Side-chain substitutions in a minibinder against NMB1653

The target is the UPF0237 protein NMB1653 of Neisseria meningitidis serogroup B: MNNSVITVIGKDRVGIVYDVSKILAENQINILNISQQLMDDFFTMIILVDTSKCSKSRQEVLDLFAEESKKLALDIRMQNEEIFQAMHRI

The starting binder has 79 residues: SREKKREIRRLLREFVEEHEEARRIRGKYERVIEVMEKIDSLEDAINFVVLMLMIFMKESKSREVKRALLRLILEVEAV

The predicted pose of the binder on its target:
Amino acid sequence: MNNSVITVIGKDRVGIVYDVSKILAENQINILNISQQLMDDFFTMIILVDTSKCSKSRQEVLDLFAEESKKLALDIRMQNEEIFQAMHRI
Amino acid sequence: SREKKREIRRLLREFVEEHEEARRIRGKYERVIEVMEKIDSLEDAINFVVLMLMIFMKESKSREVKRALLRLILEVEAV
Repeated sequence: MNNSVITVIGKDRVGIVYDVSKILAENQINILNISQQLMDDFFTMIILVDTSKCSKSRQEVLDLFAEESKKLALDIRMQNEEIFQAMHRI
Repeated sequence: SREKKREIRRLLREFVEEHEEARRIRGKYERVIEVMEKIDSLEDAINFVVLMLMIFMKESKSREVKRALLRLILEVEAV
């Protein structure tokens, strides 16, 4: 079980959740929890995921998200797994 | 990269001084800075700070502060 956190920020529009969920599903990244918030015209979302069945390396996933961010006009980032543990101390 | 992390630290500390809600949880902002400074990769450091600021934004009781946090996130991403 490899938990990680994905953040999504972008100008709100129809289909953001669909677009992001499709990428995650295509790469066998399982969504454990979603928290989203609209702030004025901006969509923000924090996604807790399990990456244990994903065949891509961490760097390959980061590169994929960077490319998809450009295509979708979103800012999709993923937290480093080691740093995830440090978050519990804040 | 040390220069960019110093800029992120400056942005966070300035934000804390500008907003009472942030001052009430100053310790959390300082711990975010502490963790960020220990992260070797600038990309990983930015991702961590963005996540923490989004959590603070979700927890905020003030729409004005939420709006300011969104602007801060964009500034952090642009360093």

The site spans a sheet and a helix of the target. Binder helix 3 lies across the sheet's Val5, Thr7, Ile9, Thr44 and Ile46 and reaches the hydrophobic Ile83, Met87 and Ile90 near the target's C terminus. Binder helix 4 runs from target Met39 and Asp40 toward target Asp75 and Arg77. All structures and outcomes here are computed predictions, and experiments might show something different.

The starting binder serves as the working design, and on it p.Asp44Glu/p.Met54Leu is predicted to be tolerated, without a gain. Binder Glu44 keeps the salt bridge to target Arg58 but loses a hydrogen bond to target Asn80, while leucine covers the same sheet residues as methionine. The pair is not carried forward.

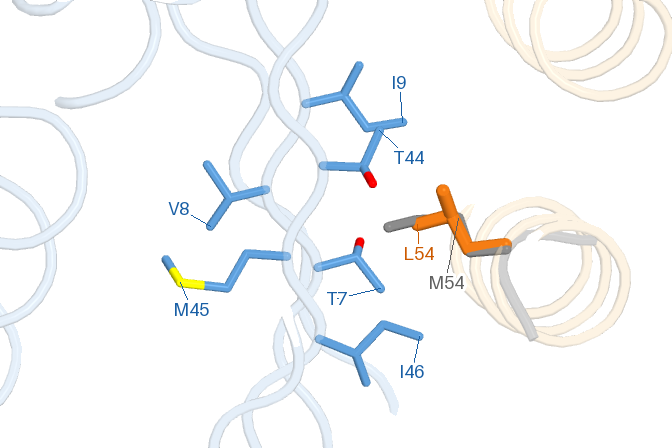
Binder p.Met54Leu is shown with the old side chain gray, the new one orange and target residues, including Thr7, Ile9, Thr44 and Ile46, blue. Each close-up shows one of several predicted models, with close polar atoms joined by dashes; only those that persist from model to model count as bonds in the text.

With p.Phe48Val/p.Lys66Trp, predicted affinity is far lower. Binder Phe48 had rested against target Gln79, Ile83, Met87 and Ile90, and binder Lys66 had hydrogen-bonded to target Gln37. The new design cannot be placed reliably, so lost hydrophobic cover and crowding by tryptophan are only possible explanations.

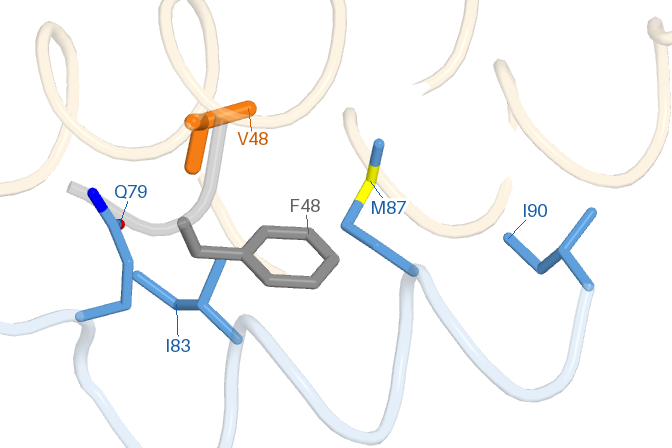
Binder p.Phe48Val appears beside target Gln79, Ile83, Met87 and Ile90.

The design p.Asn47Asp/p.Leu51Ala is predicted to be damaging. Binder Asp47 forms a salt bridge with target Arg77 but lacks asparagine's hydrogen bond to the target Met78 backbone. Binder Leu51 had nestled among target Val5, Thr7, Ile46, Gln79 and Met87, a space alanine hardly fills. Either loss could be responsible.

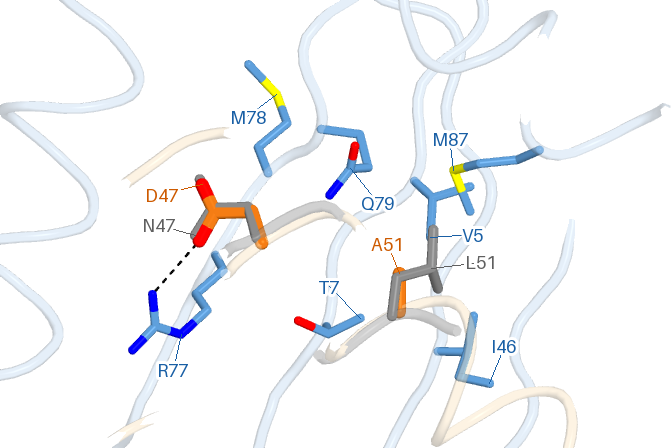
Binder p.Asn47Asp/p.Leu51Ala appears with target residues including Val5, Ile46, Arg77 and Met78.

On its own, p.Met54Leu gives slightly higher predicted affinity and enters the working design. Both side chains touch target Thr7, Ile9, Thr44 and Ile46, so the branched, less flexible leucine may simply fit this patch a little better.

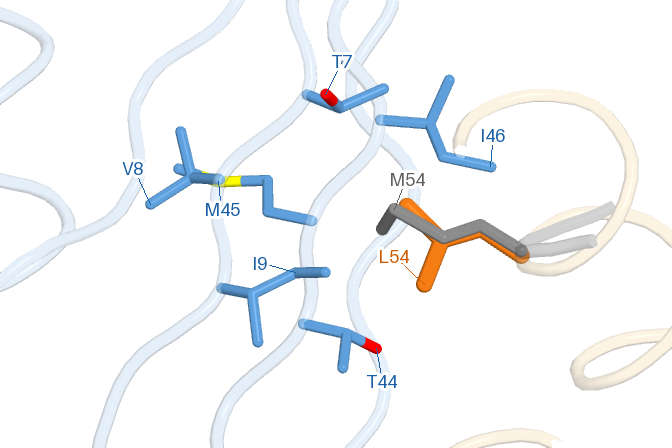
Binder p.Met54Leu is drawn with target Thr7, Ile9, Thr44 and Ile46.

The pair p.Asp44Glu/p.Glu77Ile is predicted to be advantageous and is carried forward. In helix 4, binder Glu77 had paired with target Arg77 but also lay near the negative target Asp75. Isoleucine gives up the salt bridge and touches Asp75 without repulsion. Binder Glu44 retains its bridge to target Arg58 and adds a backbone hydrogen bond to target Gln79. Since Glu44 brought no evident benefit earlier, position 77 is the likelier contributor, though it is not tested alone.

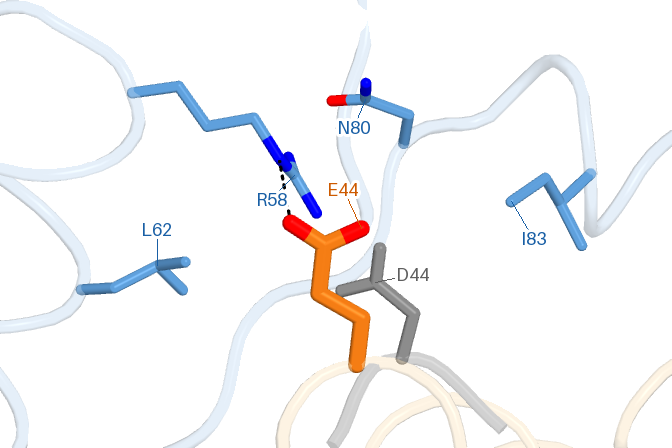
Binder p.Asp44Glu appears beside target Arg58, Leu62, Asn80 and Ile83.

Predicted affinity stays about level with p.Glu7Arg/p.Ile77Lys, which is not adopted. Binder position 7, in helix 1, has no lasting target contact with either side chain. Binder Lys77 pairs with target Asp75 but approaches the positive target Arg77, so attraction and repulsion may offset each other.

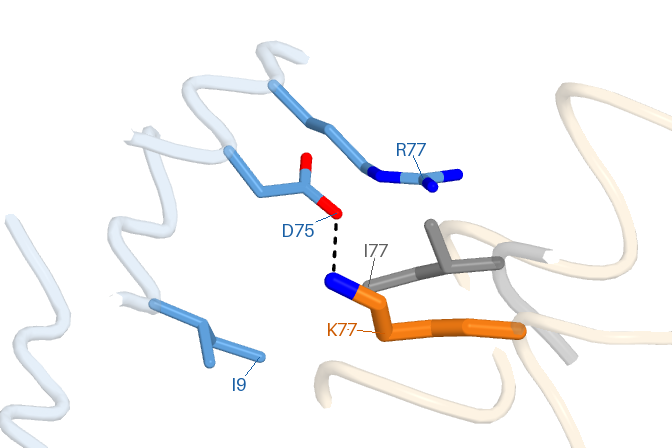
Binder p.Ile77Lys is shown with target Ile9, Asp75 and Arg77.

The design p.Val32Tyr/p.Ile39Tyr/p.Arg67Ala is predicted to be tolerated, and the working design stands. Binder Tyr32 adds a hydrogen bond to the target Met87 backbone, binder Tyr39 only grazes target Ile83, and binder Ala67 loses the salt bridge to target Asp40. These effects may be small, or they may cancel.

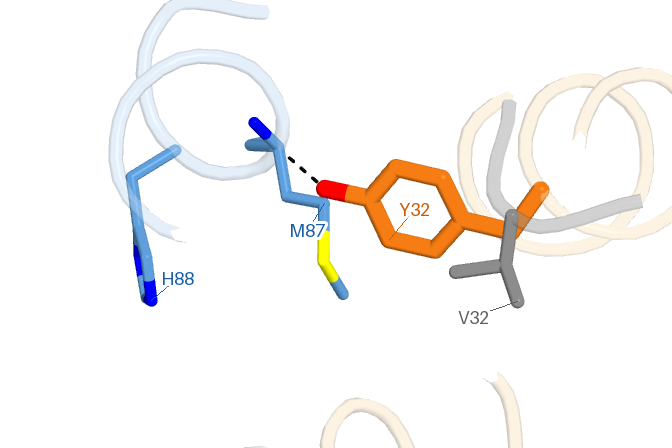
Binder p.Val32Tyr appears beside target Met87 and His88.

In helix 3, p.Glu43Gln/p.Glu44Tyr/p.Leu54Tyr is predicted to be severely damaging, and no dependable bound structure emerges. Tyrosine cannot reproduce binder Glu44's salt bridge to target Arg58, and it may be too bulky where binder Leu54 met the sheet. Binder Glu43 had only marginal contact to lose.

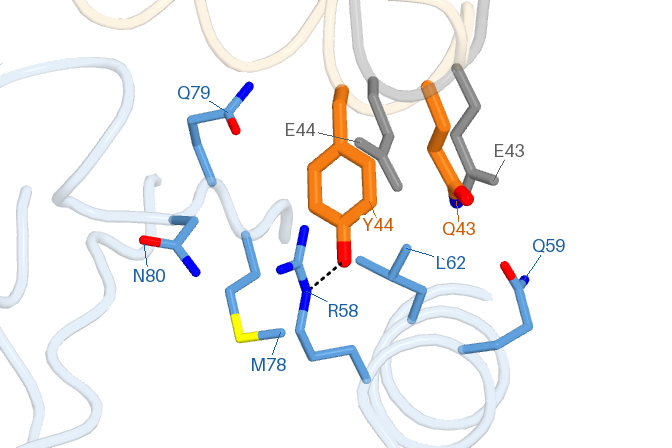
Binder p.Glu43Gln/p.Glu44Tyr is drawn with target residues including Arg58, Gln59, Leu62 and Gln79.

The substitution p.Leu11Met leaves predicted affinity essentially unchanged and is not kept. Neither side chain at this helix 1 position makes steady contact with the target, which fits the neutral result.

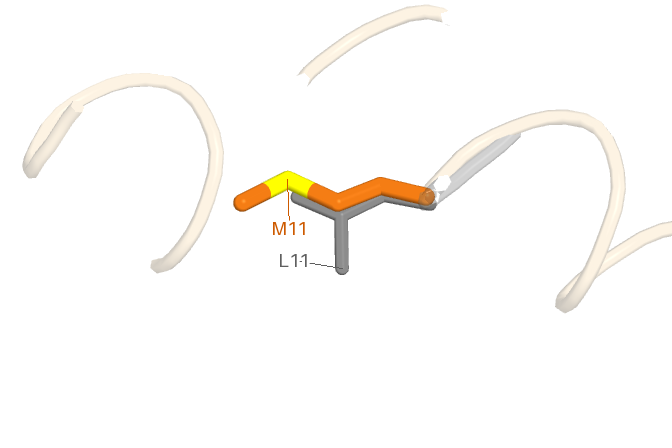
Binder p.Leu11Met is shown with no target residue near enough to draw.

Predicted affinity is lower with p.Val50Thr. Valine and threonine are similar in shape, and both lie against target Arg77, so that contact does not explain the drop. A hydroxyl may be costly to bury in this part of helix 3.

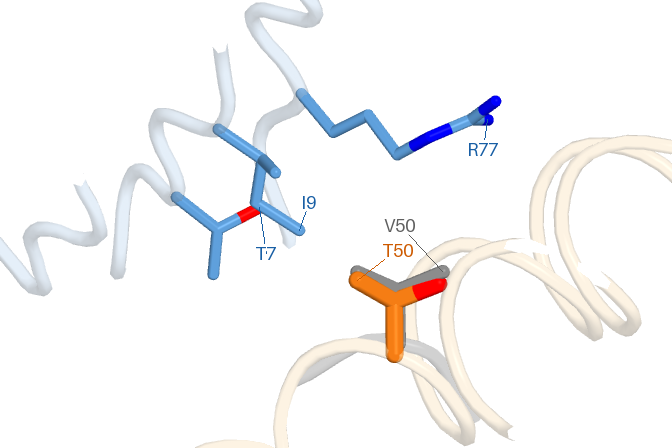
Binder p.Val50Thr appears beside target Thr7, Ile9 and Arg77.

The design p.Lys38Ala/p.Ile39Met/p.Ile73Thr has higher predicted affinity and becomes the working design. The local contacts offer little explanation: binder position 38 remains out of contact, loop position 39 loses its packing against target Ile83, and position 73 still only brushes target Ile9. Binder Arg31 gains a hydrogen bond to the target Arg89 backbone, so helix 2 may settle differently, but no single substitution can be credited.

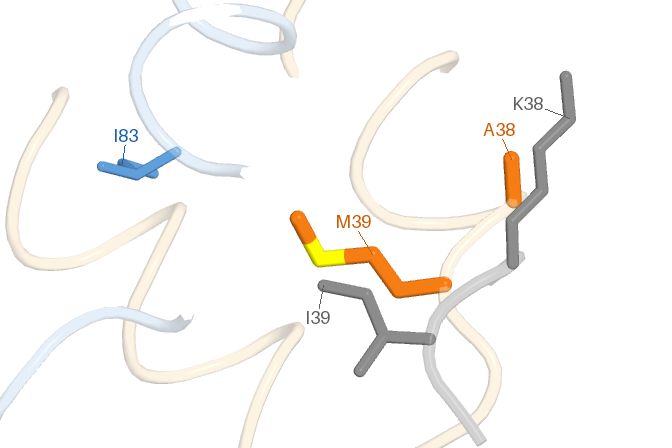
Binder p.Lys38Ala/p.Ile39Met is shown with target Ile83.

The pair p.Arg31Phe/p.Arg67Leu is predicted to be damaging. Binder Phe31 lies against target Ala86, Arg89 and Ile90 but cannot make arginine's hydrogen bond, and binder Leu67 loses the salt bridge to target Asp40. Because an earlier design tolerated losing that bridge, suspicion falls more on position 31.

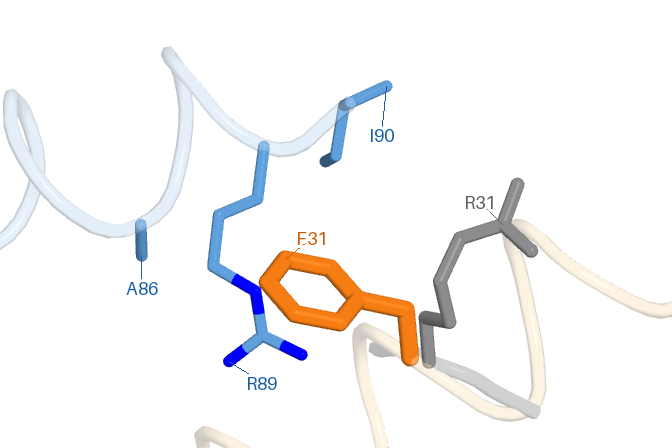
Binder p.Arg31Phe appears beside target Ala86, Arg89 and Ile90.

For p.Val50Tyr/p.Leu51Gln/p.Arg63Ile, predicted affinity is far lower, and the binder's placement becomes uncertain. A polar amide probably suits the largely hydrophobic surroundings of binder Leu51 poorly. Tyrosine may also crowd the sheet, and binder Arg63's contact with target Met39 may be disturbed.

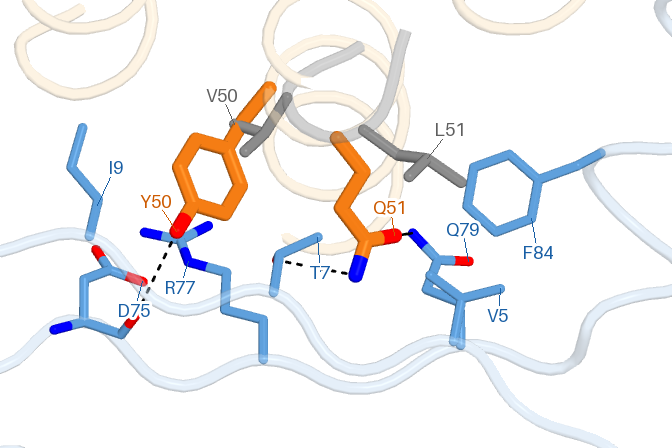
Binder p.Val50Tyr/p.Leu51Gln is drawn with target residues including Val5, Thr7, Ile9 and Arg77.

The design p.Phe48Gln/p.Ile55Met/p.Lys58Thr is predicted to be strongly damaging. Binder Gln48 hydrogen-bonds to target Gln79 and the Ile83 backbone but lacks the ring's contacts with target Ala86 and Ile90. Binder Met55 reaches target Phe84 and His88. Binder position 58 switches its hydrogen bond from target Ser35 to Gln37, which binder Lys66 releases. Plausibly the new contacts cannot repay the lost aromatic packing, although the three effects are not separated.

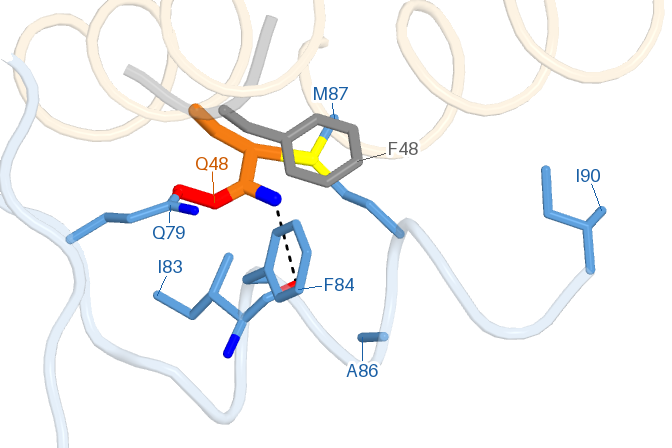
Binder p.Phe48Gln appears with target residues including Gln79, Ile83, Ala86 and Ile90.

The pair p.Lys58Thr/p.Arg67Gly is predicted to be tolerated but is not retained. The binder loses its hydrogen bond to target Ser35 and its salt bridge to target Asp40, suggesting that both are dispensable. This also points toward binder position 48 or 55 as the source of the preceding drop.

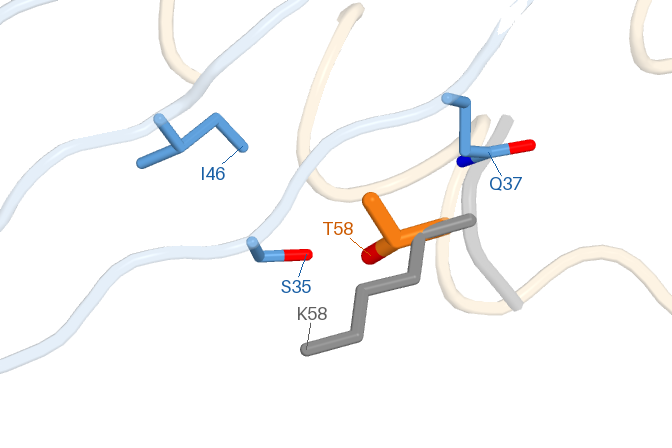
Binder p.Lys58Thr is shown with target Ser35, Gln37 and Ile46.

With p.Leu74Phe, predicted affinity is about the same, and the working design is unchanged. The ring keeps leucine's contact with target Phe42 and also reaches target Ile9. Contacts lost elsewhere, including binder Arg31's hydrogen bond, may offset the added packing.

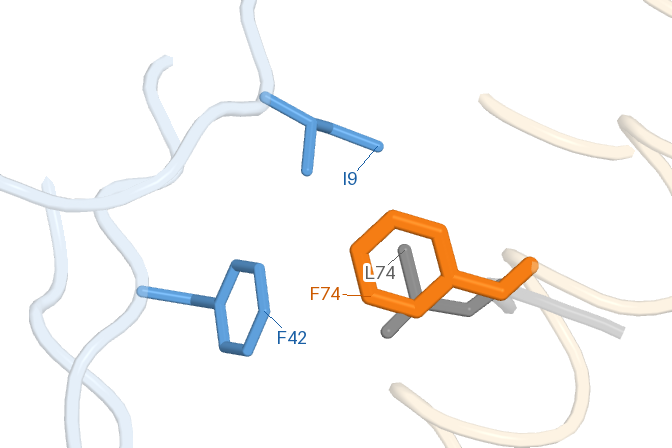
Binder p.Leu74Phe appears beside target Ile9 and Phe42.

Predicted affinity is lower for p.Asn47Asp/p.Leu54Thr/p.Ile55Leu. Binder Asp47 again gains a salt bridge to target Arg77 and loses the bond to the target Met78 backbone. Binder Thr54 holds target Ile46 but lets go of Thr7, Ile9 and Thr44. Binder Leu55 now meets target Ile46 and Phe84, apparently without making up the difference.

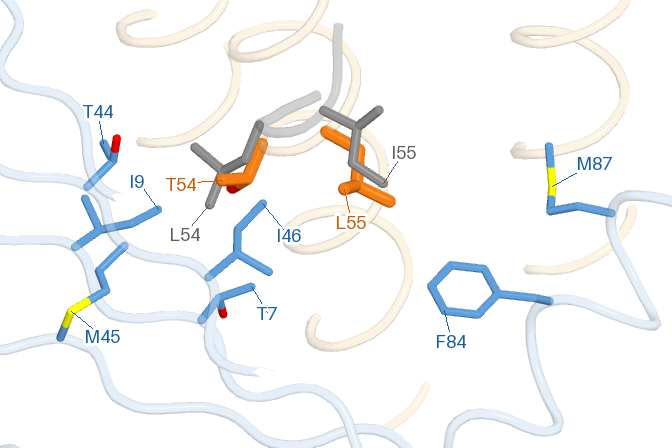
Binder p.Leu54Thr/p.Ile55Leu is drawn with target residues including Thr7, Ile9, Thr44, Ile46 and Phe84.

The best design overall carries p.Lys38Ala/p.Ile39Met/p.Asp44Glu/p.Met54Leu/p.Ile73Thr/p.Glu77Ile. Its interface is modelled with confidence, and its predicted affinity is far higher than that of the starting binder. Its sequence is: SREKKREIRRLLREFVEEHEEARRIRGKYERVIEVMEAMDSLEEAINFVVLMLLIFMKESKSREVKRALLRLTLEVIAV

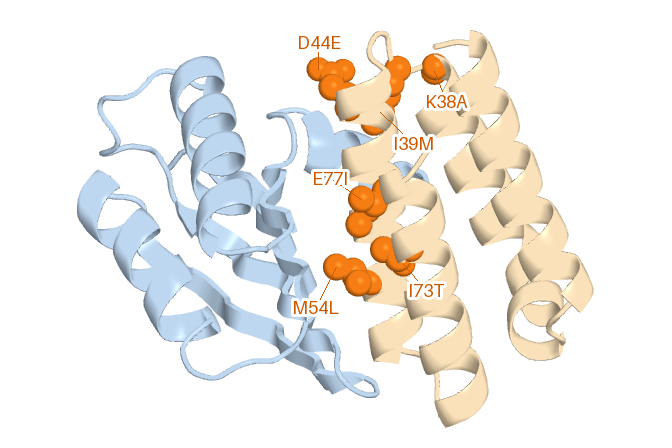
The whole complex shows the target in pale blue and the binder in pale orange, with side chains that differ from the start as orange spheres.

Against this target, the predictions favor a hydrophobic center on binder helix 3: an aromatic Phe48 against the target's C-terminal residues, Leu51 between its sheet and helix, and Leu54 on the sheet. Alongside these, they favor binder Asn47, whose amide can donate a hydrogen bond to the target backbone, and a small nonpolar Val50. Designs that shrink the central side chains or add polarity or charge at these five positions fare worse, although only p.Val50Thr shows such a loss in isolation.

At the edges, the predictions favor isoleucine or lysine over glutamate at binder position 77, near target Asp75, and arginine over phenylalanine at binder position 31, both inferred from combined substitutions. Binder positions 58 and 67 appear permissive, and position 74 accepts leucine or phenylalanine. What they disfavor is giving up central packing, even when new hydrogen bonds or salt bridges come in exchange.